Student: What is the target, and where is the site?

Tutor: It is a cytochrome P450 sequence, possibly just one domain. The site is largely helical, with hydrophobic side chains bordered by charged and polar ones.

Student: Here is the target: MNPKILRPLRDPAFNEILDRIRAYDNSDHNSLVHIRLDEYTVVILNQLKLATGIDMTIVMAFAISELLKQHPELRLAIDQFLKQLNT

And the starting minibinder: DEDYFENFLDVLEEIVEPIQEKYFGDNEEKLYEFVEKMLDVASEIVEKEGADNFVYTKESYRKLMEEALEKLLNQ

A model of the two together, with the target as the first chain:
Amino acid sequence: MNPKILRPLRDPAFNEILDRIRAYDNSDHNSLVHIRLDEYTVVILNQLKLATGIDMTIVMAFAISELLKQHPELRLAIDQFLKQLNT
Amino acid sequence: DEDYFENFLDVLEEIVEPIQEKYFGDNEEKLYEFVEKMLDVASEIVEKEGADNFVYTKESYRKLMEEALEKLLNQ
């Protein structure tokens, strides 16, 4: 039997995002950044780890990668600054 | 892995179904709140024992959720 409140967790859209996170390869990531997260965010990430085995460090690296892909203007501004330093 | 999440969901449904029938019926809002609290307790147990020590089998999930449920009901 399948309780109605749990039905969203079997939604293909939810599994699609999990698959994208699982596919994120951070094996060559050598830099460490310390961040502070609010308590609610940590609870959610801990529950996600419990439910899926996905480490929160992978989730965080994926999220930052997606942010920069979705907002290339952030990267472009930095690239322009760095080009000025090489002159 | 997908297998871990399927194990999680299968066990969660096994635990929640009788709780819904016995205590909540059609009150999905209160059932959701209860399940969230139970999973919060379960996460605390795993964190306290060391998250890297948790084995993602159905048997481990079942023992975990039963322990979390007992703690929640004894508060």

How do they meet?

Tutor: Every structure and binding outcome here is computed, not measured. The binder's first helix lies against target L6, L9, R10 and A51, its second reaches I5 and Q47, and a loop and the third helix meet L50. Each design mutates the baseline, the best binder so far.

Student: Would L12V with Y56I bind less well than the baseline?

Tutor: Yes, far less well, by prediction. Binder L12 rests on target L6, and loop residue Y56 on G53. The variant has no reliable pose, so lost reach from the shorter side chains is only a possible explanation.

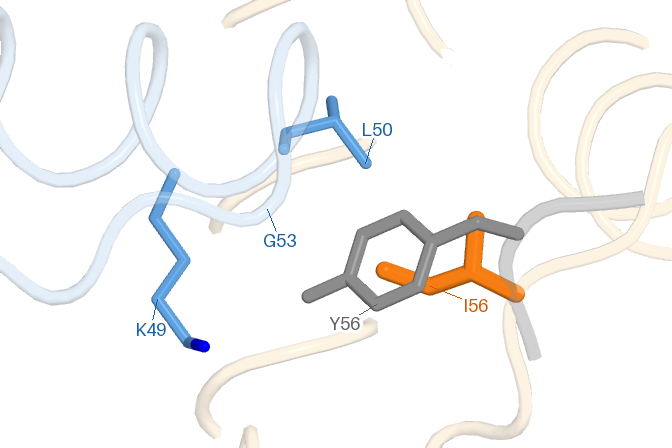
Y56I overlaid on the earlier pose near target K49, L50 and G53, with old side chains gray, new ones orange and target residues blue. Here and below, any dashes link polar atoms that lie close in one sampled model; a bond that most other predictions lack is treated as absent in the text.

Student: Does A42S disrupt association?

Tutor: No, predicted association is essentially unaffected. Alanine and serine both just graze target L50 from the second helix, so the hydroxyl seems to add little.

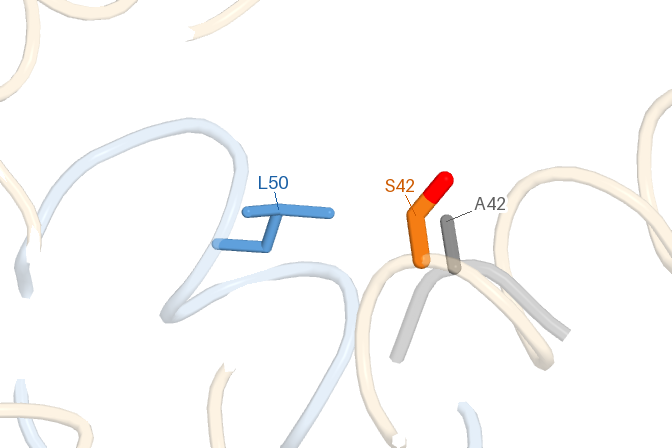
A42S beside target L50.

Student: Does L9Y favour or disfavour binding?

Tutor: It disfavours binding in the model. Binder L9 packs against the target's own L9 and R10. Tyrosine yields no dependable pose, perhaps because its ring is too bulky there.

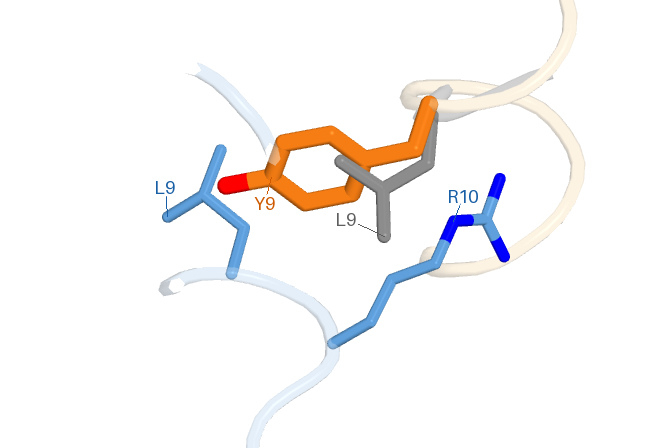
L9Y overlaid on the earlier pose near target L9 and R10.

Student: Do E28K and E36S improve complementarity?

Tutor: No, predicted binding worsens. Binder E28 lies against target K4 and I5, while E36 brushes Q47. A lysine might repel K4, but the new pose is uncertain and either mutation could be responsible.

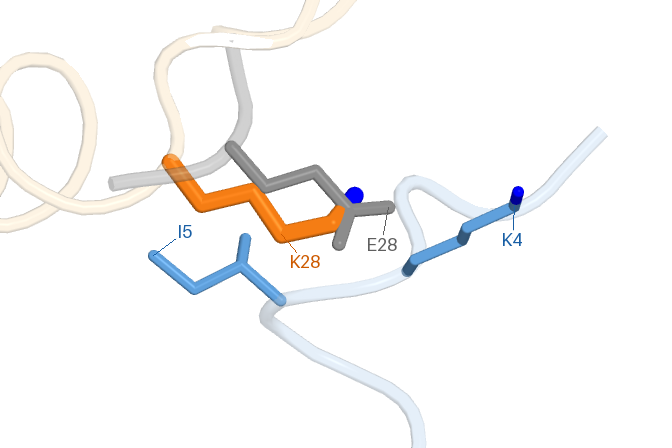
E28K near target K4 and I5.

Student: What do L9V and Y56R do to affinity?

Tutor: They raise predicted affinity, and this becomes the baseline. Valine keeps the contacts with target L9 and R10. Arginine still touches G53 and adds hydrogen bonds to the backbone of K49 and L50, although binder F54 and L64 loosen from L50. Carbonyls at a helix end suit arginine, which may explain the gain, but neither mutation appears alone.

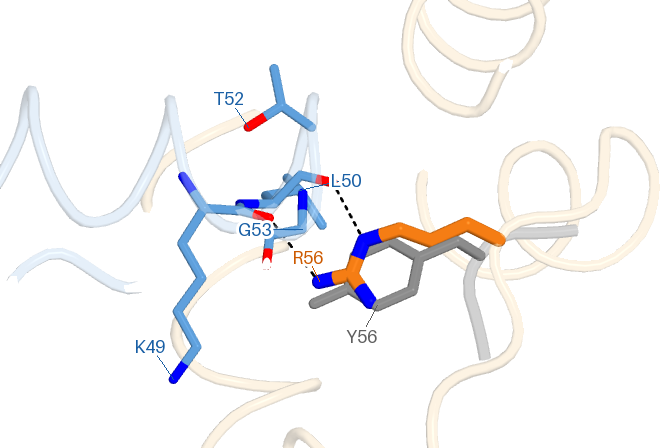
Y56R among target K49, L50, T52 and G53.

Student: Would A42L with L64M bind less well?

Tutor: No, it is expected to bind about as well. L42 packs against target L50, which alanine only grazed, while M64 loses leucine's faint contact with it. Binder V46 and F54 gain contact with L50 and F8 loses it, so the changes may cancel.

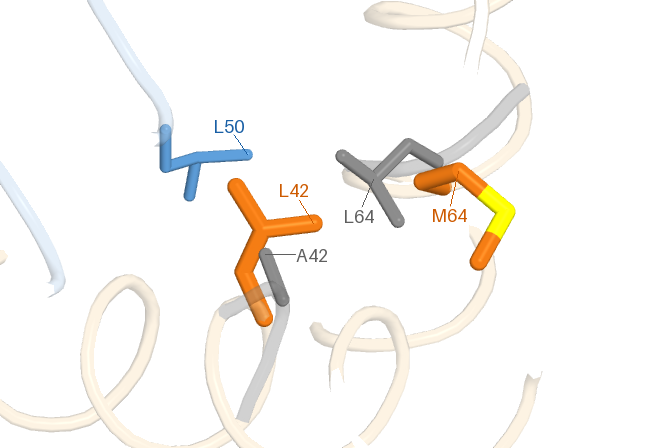
A42L and L64M around target L50.

Student: Does L39G disrupt association?

Tutor: No, modelled association holds. Binder L39 packs on target Q47, which glycine hardly reaches. New contacts elsewhere, including a salt bridge from binder D52 to target K49, may compensate.

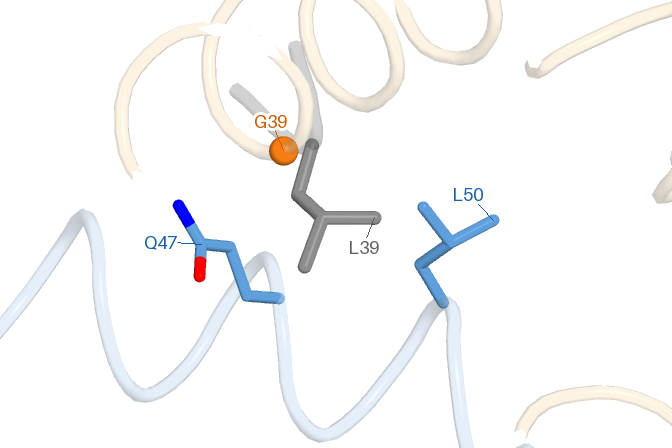
L39G near target Q47 and L50.

Student: Do L39N and L64F favour binding?

Tutor: They disfavour it, by prediction. N39 keeps the packing on target Q47 and adds a hydrogen bond, but F64 makes no lasting contact where leucine brushed L50. Binder F8, E13 and E17 also lose contacts with target L50, N2 and M1, respectively. An extra hydrogen bond does not guarantee a better interface.

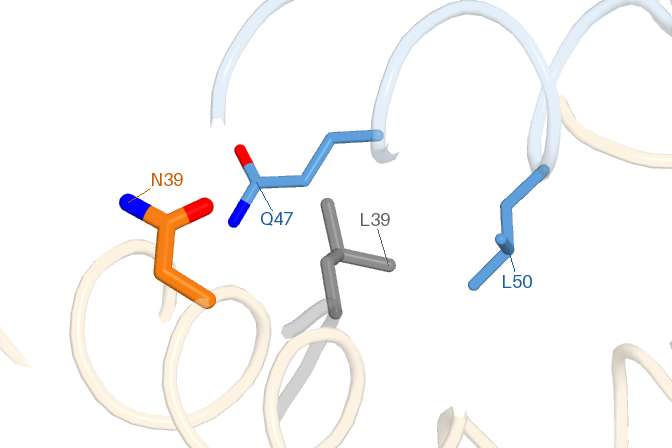
L39N near target Q47 and L50.

Student: Do L12Y and S43E improve complementarity?

Tutor: No, computed binding worsens greatly. Binder position 12 leaves target L6 and only skims Q47. E43 forms a salt bridge with K49, where serine made glancing contacts nearby. But the pose shifts, pulling binder F5 off target L9, L18 and T52, which probably outweighs that bridge.

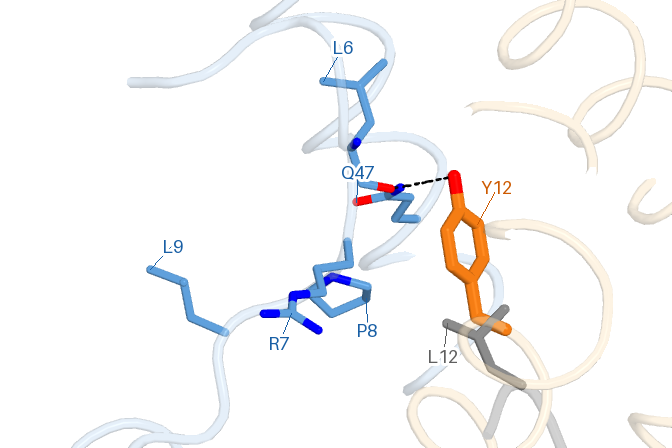
L12Y with target L6, R7, P8, L9 and Q47.

Student: What do E2K and A42Q do to affinity?

Tutor: They raise it in the model, giving a new baseline. Binder E2 had no stable contact, whereas K2 pairs with target D19, an acid suited to a positive partner. Q42 packs against L50 more than alanine did, and binder D52 bridges to target K49. The credit belongs to the pair.

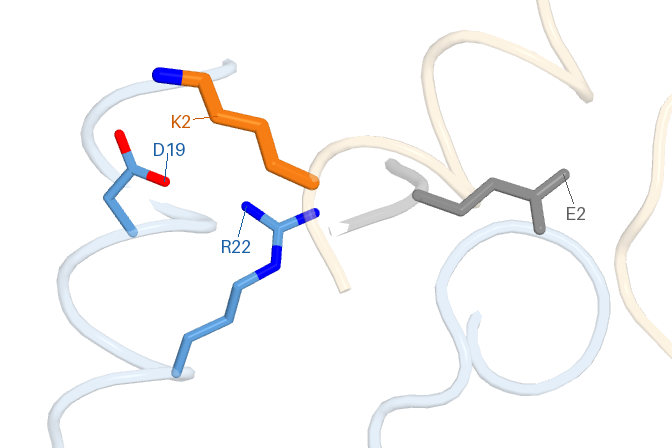
E2K near target D19 and R22, with the old binder overlaid on the new pose.

Student: Would F5V with D52E bind less well?

Tutor: Yes, far less well is the prediction, with no trustworthy pose. Binder F5 nestles among target L9, F14, L18, A51 and T52, a patch valine probably cannot fill. Lengthening loop residue D52 could also disturb its bridge to K49.

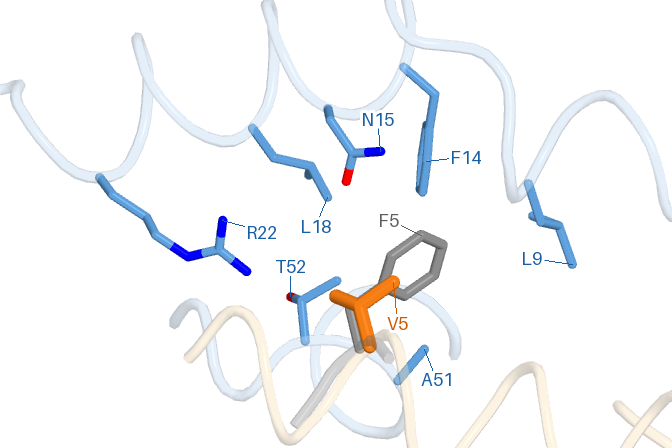
F5V among target L9, F14, N15, L18, R22, A51 and T52.

Student: Does E14D disrupt association?

Tutor: No, predicted association is unaffected. Neither acid at this first-helix position keeps contact with the target, and the charge is conserved.

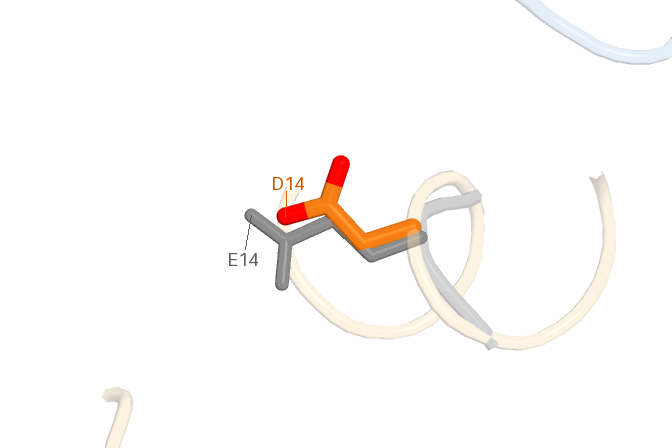
E14D, with no target residue close enough to draw.

Student: Do F54V and L64F favour binding?

Tutor: They strongly disfavour predicted binding. In this baseline, binder F54 and L64 both lean on target L50. Shrinking one and enlarging the other may spoil that fit or the binder's own packing, but no convincing pose emerges to tell us.

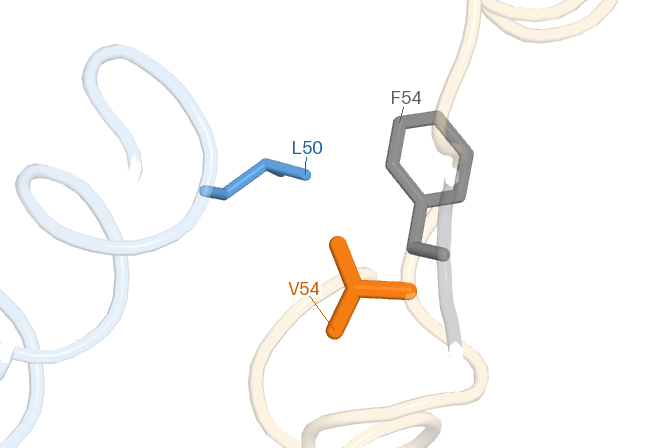
F54V overlaid on the earlier pose beside target L50.

Student: Does E28D improve complementarity?

Tutor: No, modelled binding is about unchanged. Glutamate packs on target K4 and I5, while aspartate keeps I5 and forms a salt bridge with K4. Either acid seems acceptable.

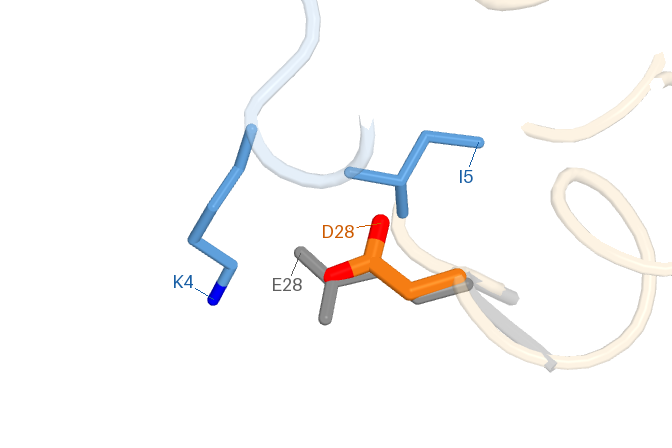
E28D beside target K4 and I5.

Student: What does S43L do to affinity?

Tutor: It raises predicted affinity and joins the baseline. Serine only skirted target Q47 and L50, whereas leucine packs against N46 and Q47, plausibly covering their carbon portions. The hydrogen bond to Q47 now comes from the backbone of binder L39 instead of from D40. Here a single mutation earns the credit.

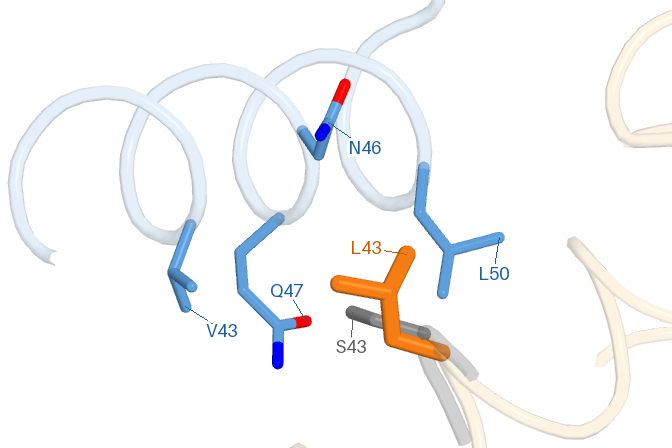
S43L among target V43, N46, Q47 and L50.

Student: Would V9F with D10N bind less well?

Tutor: Yes, less well in the model. F9 adds target L6 to valine's contacts with L9 and R10, but neutral N10 loses the salt bridge to R10. Binder V16, E17 and E28 also shed contacts. Both ring bulk and lost charge could contribute.

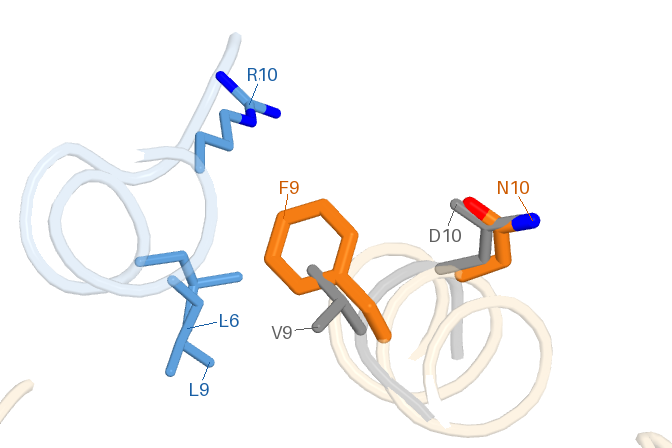
V9F and D10N near target L6, L9 and R10.

Student: Do K2R and F8K disrupt association?

Tutor: Yes, predicted association is severely disrupted, leaving no credible pose. Binder K2 pairs with target D19, and F8 covers A51. Arginine preserves the charge, so lysine on a nonpolar contact is the likelier culprit, though that is an inference.

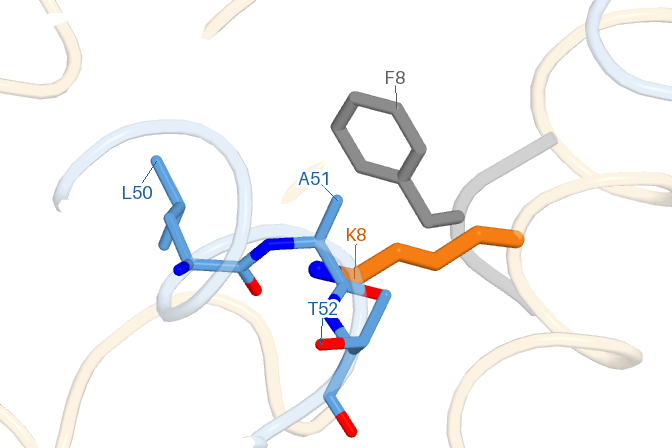
F8K overlaid on the earlier pose near target L50, A51 and T52.

Student: Do E47L and L72V favour or disfavour binding?

Tutor: Neither, by prediction. Binder E47 only brushes target N46, and leucine there makes no steady contact. Position 72, in the third helix, stays off the interface with either residue.

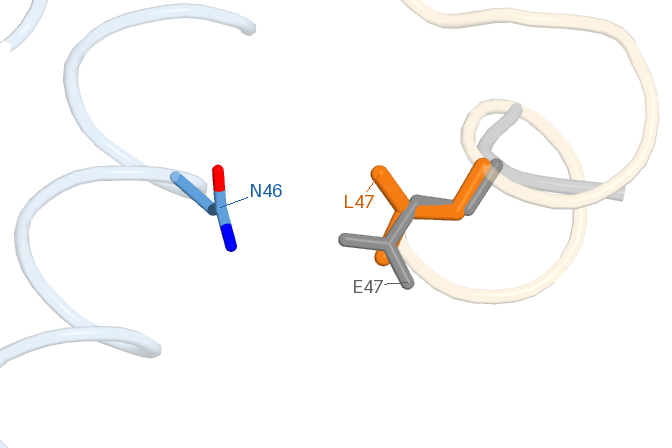
E47L near target N46.

Student: Do D1K and F8V improve complementarity?

Tutor: No, computed binding worsens. K1 loses aspartate's light touch on target R22 and T52. V8 still meets A51, but binder K2, L12 and E28 lose contacts with target D19, L6 and I5, respectively. The larger ring may help seat the first helix, though D1K could also matter.

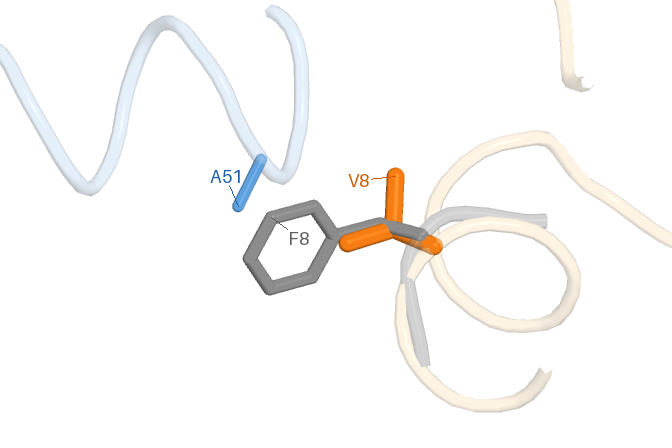
F8V beside target A51.

Student: Which design is best overall?

Tutor: The one carrying E2K, L9V, A42Q, S43L and Y56R. It has a confidently modelled interface and is predicted to bind far better than the start.

Its sequence is: DKDYFENFVDVLEEIVEPIQEKYFGDNEEKLYEFVEKMLDVQLEIVEKEGADNFVRTKESYRKLMEEALEKLLNQ

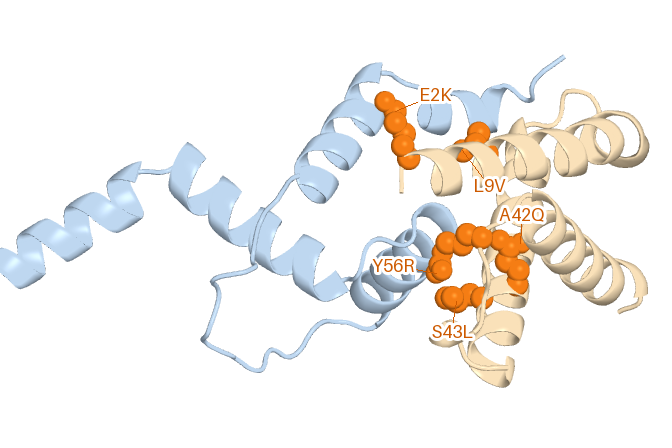
The final complex, with the target pale blue, the binder pale orange and side chains that differ from the start as orange spheres.

Student: What does this target want from a binder?

Tutor: The predictions favour a hydrophobic face on the first helix: phenylalanine at 5 against target L9, F14 and L18, another at 8 over A51, a compact aliphatic residue at 9, and leucine at 12 against L6. Around it, they favour matching charges, with binder K2 facing target D19, D10 and E13 facing R10, D52 facing K49, and an acid at 28 near K4.

Further along, they favour leucine at binder position 43 against target N46 and Q47, F54 and L64 around L50, and R56 and Y61 as hydrogen-bond donors to the backbone there. Binder positions 14, 47 and 72 look tolerant of the changes tried.

They argue against shrinking the binder's interface phenylalanines, putting a charge at 8, placing rings at 9, 12 or 64, and gaining a polar contact at the expense of hydrophobic packing. Most of those warnings come from paired mutations, so they are less certain for any one position.